# Mutating a minibinder against a heme-binding protein

The target was a heme-binding protein with this sequence: MKKILMLAALCSLGSLSAFSANATITQTILSAEDAAKLITVATEKAQSLHANVCIAIVDQAGQLMSFKRMDNAPVGCIDSSILKARAGALYHTPTDKYMGRANGAEPAIATLPGMVPLGGGNPIVYRDAVIGSVGVSGSANPNEIEIAKAAAESLK

The starting design was a 67-residue minibinder: DDDDDDDLRRLARKYPAFHLMARFFSNSDEFLEMAGEFGLDASEYRVFASAFGFEYDEREAARQLRA

Structure prediction before any mutation:
């Protein structure tokens, strides 16, 4: 009698909580260690161009993972580099691809949530997935594009 | 004054993406950096800063924007 009642109670608890997730996914996440390495690559590239910049590394949701402001970079590059990085992560495209369109016939691109239609944001792609983004601000736009691209492409 | 409004309207046509983004910038330092990256000069930046309520720092504008 007592053993049967215990088995019945366990079966009832098991039935209340049972469903199986069959629609989950696995994603690759950029590590903090690799984010720090990307900062180093970007800094070295900036130095080779004689550029003083802010460098932001964000995850695939556009949230900050690593940041550096080089000496003599203007303070305004702090928020700007983070926003450029976020735009690359959210829209999966280097942000310089939008510059001519947004400053020409399609200014409404600038109104997209989290969009920055200026060069210097570059998605980090790993095995065909965007896992984060690099943002660079504080110098001439061609320098920022080159620095962000060099860092983003350095992940193997 | 109408002259100030005409200046802003002219510059909004010259920098339409910057004009649309300007309300979303968080502070004067960010606003100045973005203005420089869109290619505004100091006098153009001054018009936008006034219109959107950002403090104009003449020294920083001269340092960061081309004369």
């Amino acid at each position: 009698m007592k053993k049967i009642l215990m088995l019945a109670a366990l079966c009832s608890l098991g039935s209340l909580s049972a469903f199986s997730a069959n629609a989950t996914i696995t994603q690759t996440i950029l590590s903090a260690e690799d984010a720090a390495k990307l900062i180093t690559v970007a800094t070295e590239k900036a130095q080779s161009l004689h550029a003083n910049v802010c460098i932001a590394i964000v995850d695939q949701a556009g949230q900050l993972m690593s940041f550096k402001r080089m000496d003599n970079a203007p303070v305004g590059c702090i928020d700007s580099s983070i926003l450029k990085a976020r735009a690359g992560a959210l829209y999966h495209t280097p942000t310089d691809k939008y510059m001519g369109r947004a400053n020409g016939a399609e200014p409404a691109i600038a109104t997209l949530p989290g969009m920055v239609p200026l060069g210097g944001g570059n998605p980090i792609v790993y095995r065909d997935a965007v896992i984060g983004s690099v943002g660079v601000s504080g110098s001439a736009n061609p320098n920022e594009i080159e620095i962000a691209k060099a860092a983003a492409e350095s992940l193997k | 004054d109408d002259d100030d409004d005409d200046d802003l309207r002219r510059l909004a046509r010259k920098y339409p993406a910057f004009h649309l983004m300007a309300r979303f910038f968080s502070n004067s330092d960010e606003f100045l950096e973005m203005a420089g990256e869109f290619g505004l000069d100091a006098s153009e930046y001054r018009v936008f800063a006034s219109a959107f309520g950002f403090e104009y720092d003449e020294r920083e504008a001269a340092r960061q924007l081309r004369a």

Two binder helices covered the site. Helix 2 lay against the target's Ala102, Pro107, Ala110, Thr111 and Pro117, a largely nonpolar surface. Helix 3 crossed more mixed ground, where the target's Val75 and Leu118 sat among polar Ser80 and Ser137 and charged Asp79, Lys84 and Glu144.

All structures and binding effects were computed rather than measured. Each step mutated the best binder so far, called the reference, and was compared with it.

## Step 1. Glu37 to Leu

The Glu37 to Leu change was predicted to hurt binding severely. In helix 3, Glu37 had formed a salt bridge with the target's Lys84, hydrogen-bonded to Ser137 and rested against Leu118. Leucine could supply neither polar interaction, which may explain why the variant could not be placed reliably on the target.

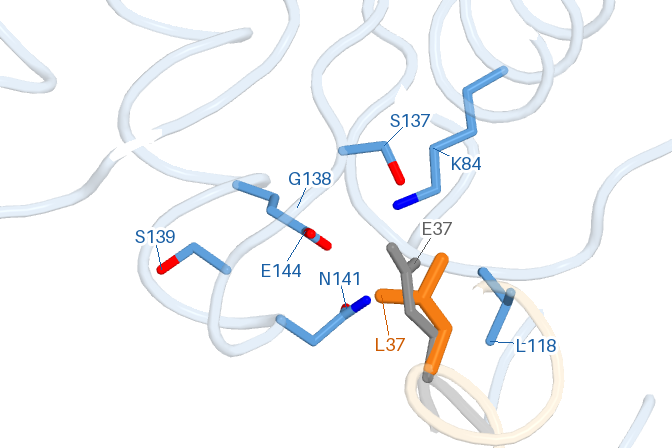
Glu37 to Leu, overlaid on the earlier pose, with the old side chain gray, the new one orange and target residues, including Lys84 and Ser137, blue. Throughout, dashed lines are the polar contacts of just the one model drawn; some don't hold up in repeat predictions, and the text doesn't count them.

## Step 2. Glu37 to Asp

Glu37 to Asp, set against the reference, gave stronger predicted binding. The shorter acid lost the hydrogen bond to the target's Ser137 but kept the Lys84 salt bridge and Leu118 contact. Nearby, binder Glu33 gained packing with target Ser137, and binder Met34 with target Val116, suggesting that helix 3 sat more snugly. This variant became the reference.

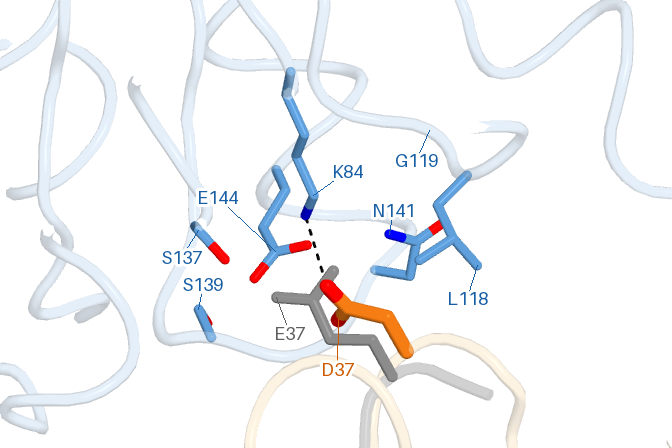
Glu37 to Asp beside the target's Lys84, Leu118 and Ser137.

## Step 3. Ala17 to Leu, Asp37 to Lys, Arg63 to Lys

Owing to these three mutations, the modelled complex weakened greatly and had no dependable pose. Ala17 had touched the target's Ala102, while Arg63 only grazed its Asn72 and Pro74. Lysine at 37 would turn attraction to target Lys84 into repulsion, although that effect was not isolated.

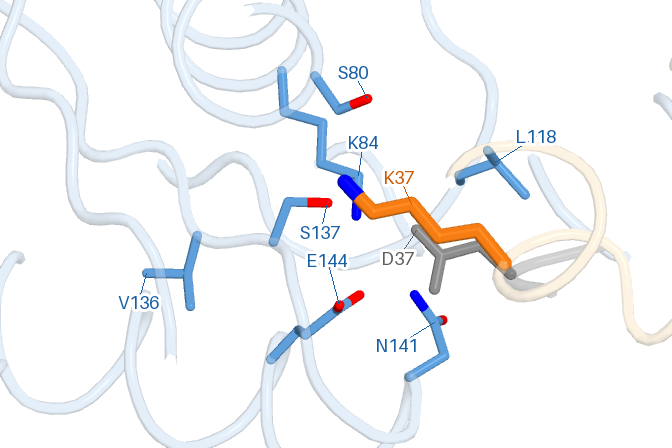
Asp37 to Lys, overlaid on the earlier pose near the target's Lys84 and Glu144.

## Step 4. Tyr15 to Gln, Glu33 to Pro, Met34 to Ile

This triple change was predicted to hurt binding badly, and left the binder's placement uncertain. Glu33 had hydrogen-bonded to the target's Ser137 and Gly138 backbone. Proline would remove both bonds and, lacking an amide hydrogen, could distort helix 3. Replacing Met34, which lay against target Ser80 and Val116, may also have mattered; Tyr15 had scarcely reached the target.

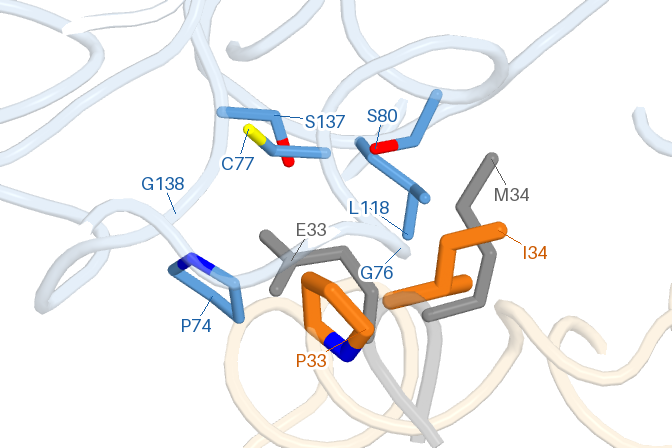
Glu33 to Pro and Met34 to Ile near the target's Ser80, Ser137 and Gly138.

## Step 5. Ala17 to Leu

Ala17 to Leu alone was far weaker than the reference in the prediction, with no credible bound arrangement. Alanine's methyl group had met the target's Ala102, and there was probably no room for more. This mutation could by itself account for the loss in step 3.

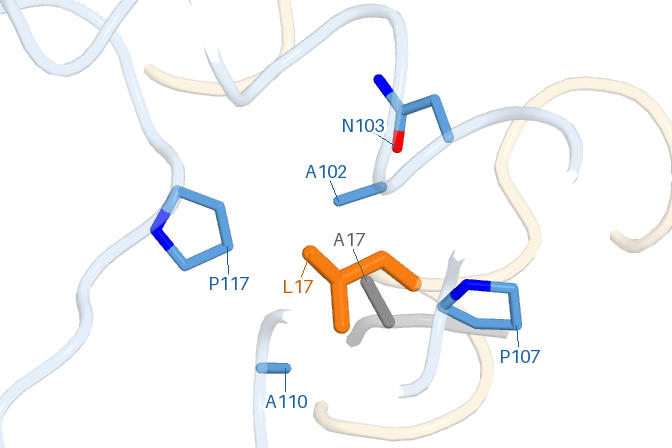
Ala17 to Leu facing the target's Ala102, Pro107 and Ala110.

## Step 6. Met21 to Ala, Asn27 to His, Met34 to Gln

With these mutations, the computed complex weakened sharply and its geometry became unreliable. Met21 had reached the target's Ala110 and Pro117, and Met34 its Ser80 and Val116, whereas Asn27 only brushed its Asp79. Shortening one methionine and making the other polar plausibly stripped nonpolar packing from both helices.

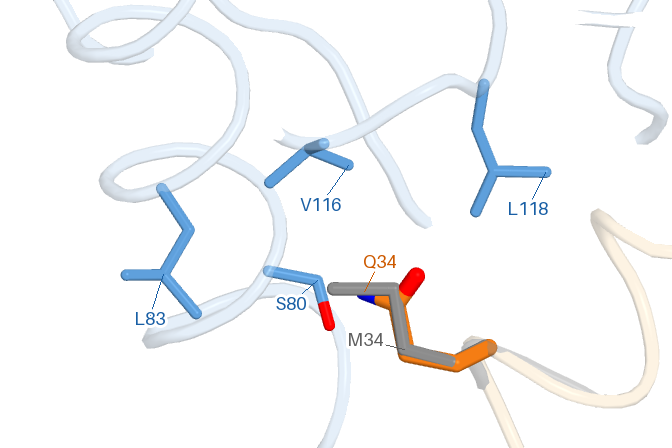
Met34 to Gln, overlaid on the earlier pose by the target's Ser80 and Val116.

## Step 7. Ala17 to Ile, Glu33 to Leu, Arg63 to Thr

The combined change greatly hurt predicted binding, and no trustworthy pose emerged. Isoleucine probably crowded the target's Ala102, while leucine could not replace the hydrogen bonds of Glu33. Either seemed a likelier cause than losing the marginal contacts of Arg63.

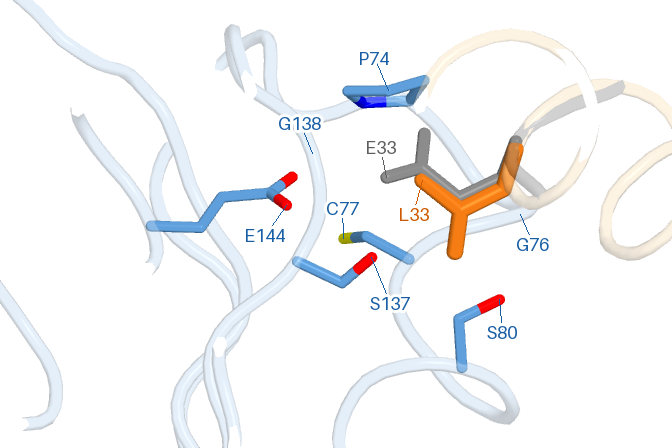
Glu33 to Leu, overlaid on the earlier pose near the target's Cys77, Ser137 and Gly138.

## Step 8. Ala17 to Trp

Compared with the reference, Ala17 to Trp was predicted to be much weaker, again without a reliable pose. An indole ring in place of the methyl facing target Ala102 fared as leucine had, supporting the inference that bulk here kept helix 2 from seating.

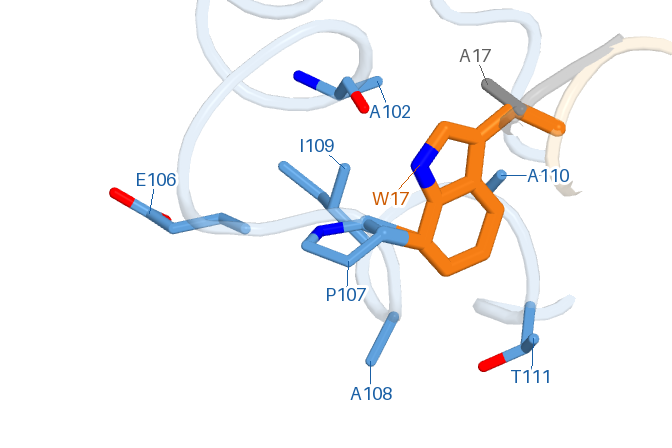
Ala17 to Trp among the target's Ala102, Pro107 and Ala110.

## Step 9. Ala12 to Arg, Glu30 to Ile, Phe31 to Ile

Owing to this set, the modelled complex weakened. Ile30 removed a negative charge near the target's Asp79 and packed against Asp79 and Ser80, seemingly a useful exchange. However, contacts shifted elsewhere: although some formed, binder Leu20 lost target Thr111, and binder Met34 traded target Ser80 and Val116 for Leu118. Positions 12 and 31 had no consistent target contact, so any effect of theirs probably ran through the binder's fold.

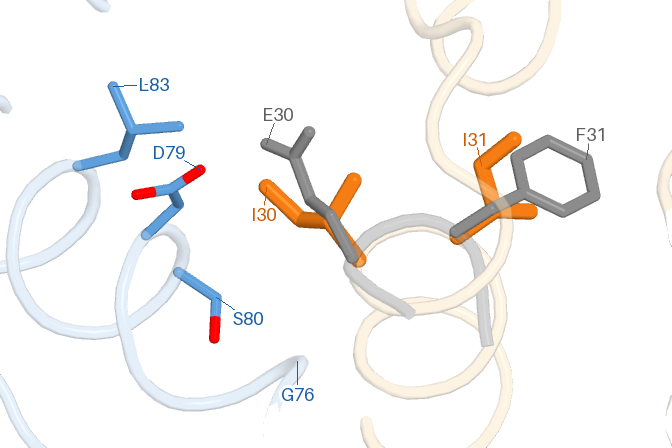
Glu30 to Ile and Phe31 to Ile, with the target's Asp79, Ser80 and Leu83.

## Step 10. Met21 to Tyr, Glu33 to Ala, Gln64 to Phe

This change was computed to hurt binding severely, leaving no well-defined complex. Alanine could not make the hydrogen bonds of Glu33 and probably lost its packing against the target's Gly76 and Cys77. The new rings might also have fitted poorly, at 21 against target Ala110 and Pro117, or at 64 against target Pro74.

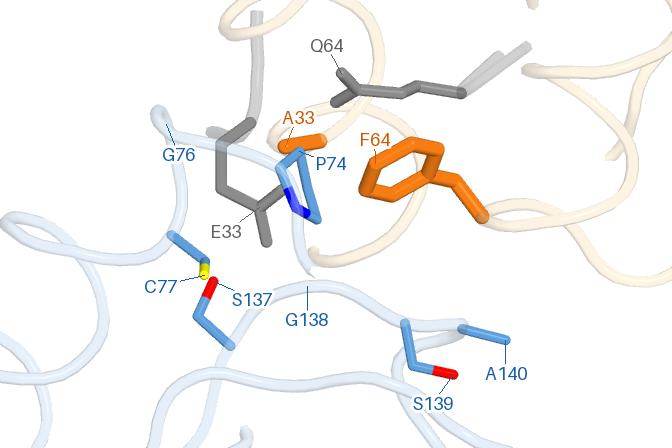
Glu33 to Ala and Gln64 to Phe near the target's Pro74, Cys77 and Ser137.

## Step 11. Phe24 to Arg

Phe24 to Arg came out stronger than the reference in predicted binding. Phenylalanine, in helix 2, had made no lasting target contact, whereas arginine hydrogen-bonded to the backbone of the target's Ala110. A long donor side chain can reach an exposed carbonyl, which probably explained the gain. Arg24 joined Asp37 in the reference.

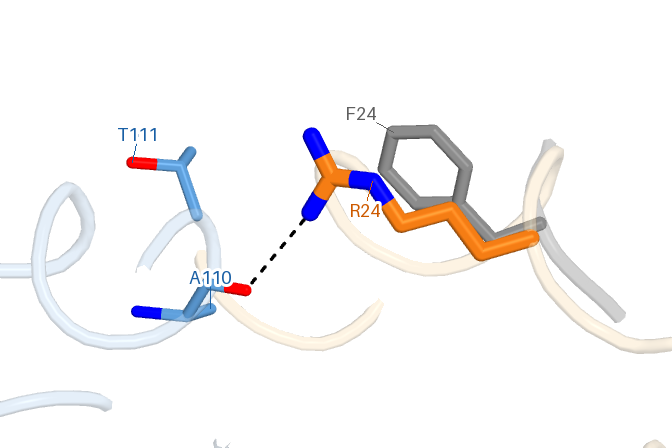
Phe24 to Arg beside the target's Ala110 and Thr111.

## Step 12. Asp2 to Gly, Met34 to Phe, Gln64 to Met

As a result of these mutations, the predicted complex weakened. Phe34 added the target's Leu83 and Leu118 to its neighbours, but binder Asp29 lost packing with target Val75, as did binder Glu33 with target Ser137. The rigid ring may have displaced helix 3. Position 64 still touched target Pro74, and position 2 remained unengaged.

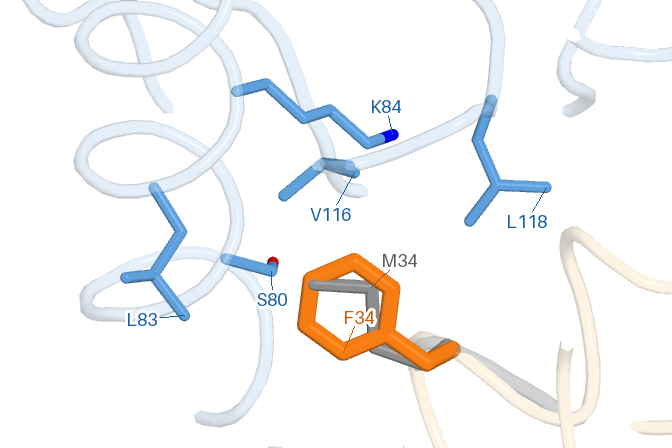
Met34 to Phe among the target's Ser80, Leu83, Val116 and Leu118.

## Step 13. Leu20 to Phe, Asn27 to Ser, Gln64 to Glu

The three-residue change was predicted to hurt binding. Phe20 retained the target's Pro107 and Thr111, and Glu64 its Pro74. The clearest loss was the hydrogen bond from loop residue Asn27 to target Asp79, which the shorter serine did not make, though its share of the decline was unresolved.

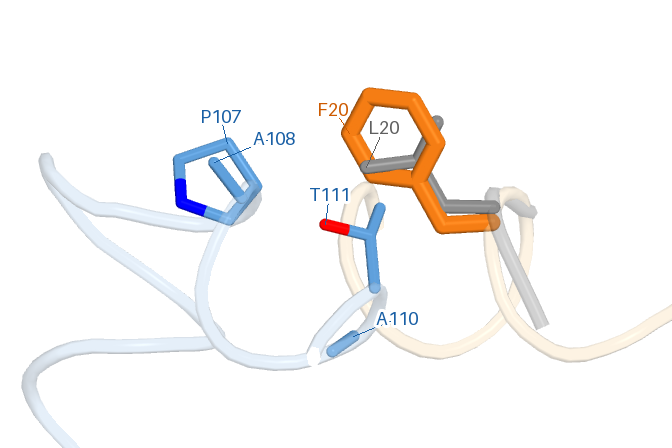
Leu20 to Phe against the target's Pro107 and Thr111.

## Step 14. Leu20 to Ala, Glu30 to Met, Met34 to Phe

Against the reference, this combination was weaker in computed binding. Met30 lay across the target's Asp79, Ser80 and Leu83, and Phe34 additionally reached its Leu118. Ala20, however, gave up target Pro107 and only skimmed Ala110 and Thr111. Lost packing on helix 2, or the ring at 34, may have outweighed the added contacts.

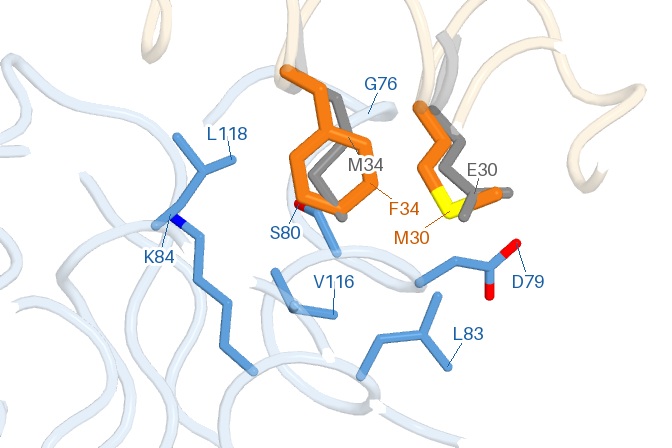
Met34 to Phe and Glu30 to Met near the target's Asp79, Leu83 and Leu118.

## Step 15. Leu20 to Ile

With Leu20 to Ile, the modelled complex stayed about as strong as before. Isoleucine kept the target's Pro107 and Thr111 and also touched Ala110, so this patch apparently accepted either aliphatic shape. The reference retained Leu20.

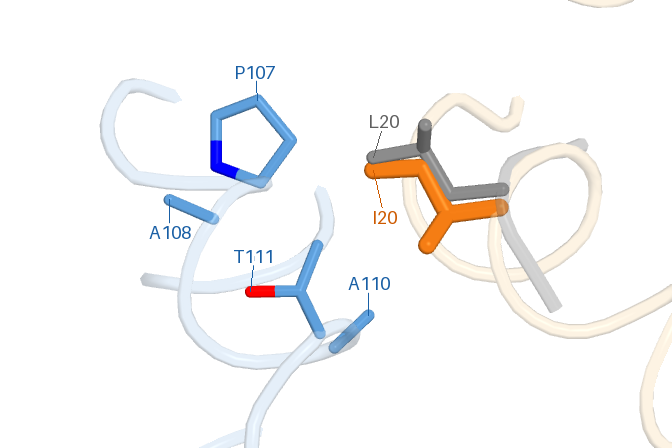
Leu20 to Ile beside the target's Pro107, Ala110 and Thr111.

## Step 16. Asp2 to Gly, Glu30 to Leu, Ala61 to Val

This change was predicted to help binding, and all three mutations entered the reference. Leu30 replaced an acid next to the target's Asp79 with nonpolar packing against Asp79, Ser80 and Leu83. It was the likeliest contributor, since positions 2 and 61 made no regular target contact, but it was never tested alone. Similar replacements in steps 9 and 14 may have been masked by their accompanying mutations.

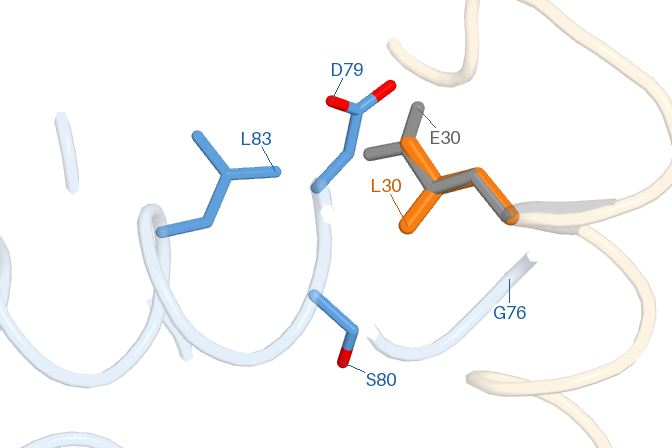
Glu30 to Leu against the target's Asp79, Ser80 and Leu83.

## Step 17. Arg24 to Phe

Arg24 to Phe and the reference were roughly equivalent in predicted binding. The reversal removed hydrogen bonds to the backbone of the target's Ala110 and Met115, so the contacts did not explain the result. The benefit seen in step 11 perhaps depended on the surrounding sequence. Arg24 was kept.

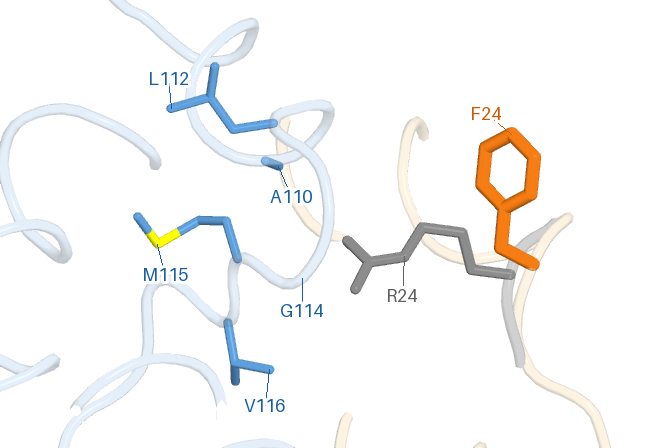
Arg24 to Phe near the target's Ala110 and Met115.

## Step 18. Ala17 to Gly, Asp29 to Ile, Asp37 to Arg

Owing to these mutations, the computed complex weakened drastically and lacked a convincing pose. Arginine put a positive charge where Asp37 had paired with the target's Lys84. Glycine removed the methyl touching target Ala102 and may have loosened helix 2. Neither effect could be separated from replacing Asp29, which had rested on target Val75.

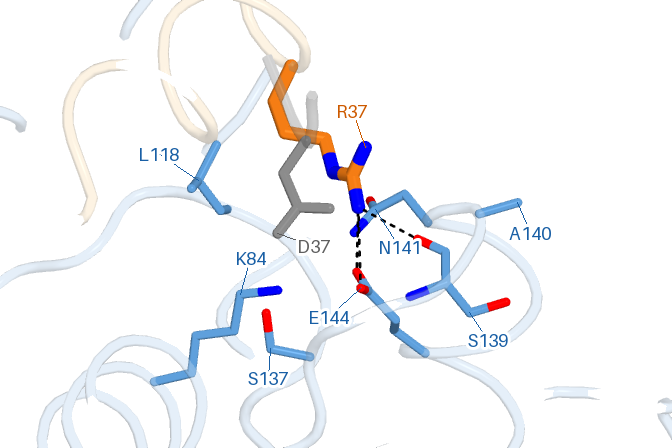
Asp37 to Arg, overlaid on the earlier pose by the target's Lys84, Leu118 and Glu144.

## Step 19. Arg24 to Phe, Leu30 to Tyr, Phe38 to Asn

The joint change was predicted to hurt binding greatly, and the binder could not be positioned with confidence. Because Arg24 to Phe alone had been neutral, suspicion fell on the other two. Tyrosine may have been too large at 30, and small, polar asparagine was unlikely to reproduce the packing of Phe38 against the target's Asn103 and Leu118.

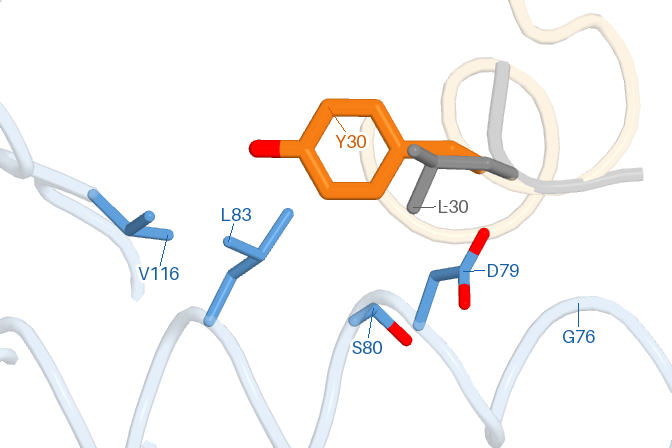
Leu30 to Tyr, overlaid on the earlier pose near the target's Asp79, Ser80 and Leu83.

## The final design and what the target wanted

The best design was the reference established in step 16: DGDDDDDLRRLARKYPAFHLMARRFSNSDLFLEMAGDFGLDASEYRVFASAFGFEYDEREVARQLRA

It carried Asp2 to Gly, Phe24 to Arg, Glu30 to Leu, Glu37 to Asp and Ala61 to Val. Its interface was confidently modelled, and its predicted binding was far better than that of the start.

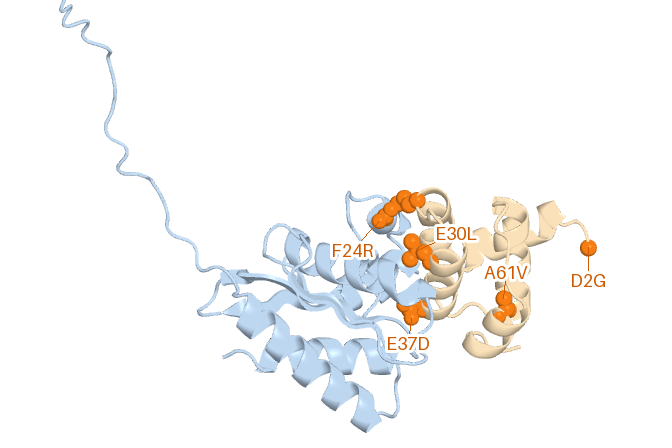
The whole final complex, with the target pale blue, the binder pale orange and side chains differing from the start as orange spheres.

On binder helix 3, the predictions favored an acid at 37 opposite the target's Lys84, with aspartate preferred to glutamate. On the less direct evidence of combined mutations, they also favored Glu33 for hydrogen bonding to target Ser137 and Gly138, leucine at 30 beside target Asp79 and Leu83, and nonpolar Met34 and Phe38 over target Val116 and Leu118. Binder Asn27 supplied a hydrogen bond from the preceding loop.

On helix 2, they favored alanine at 17 against the target's Ala102 and leucine or isoleucine at 20 against its Pro107 and Thr111. Binder Met21 appeared worth preserving, while arginine at 24 helped in one background and was dispensable in another.

The predictions argued most clearly against bulk at 17 and loss of the acid at 37. Combinations that replaced Glu33 or Met34 also consistently fared worse, even when a ring at 34 touched more of the target, so an added contact was best judged alongside what it cost the rest of the interface.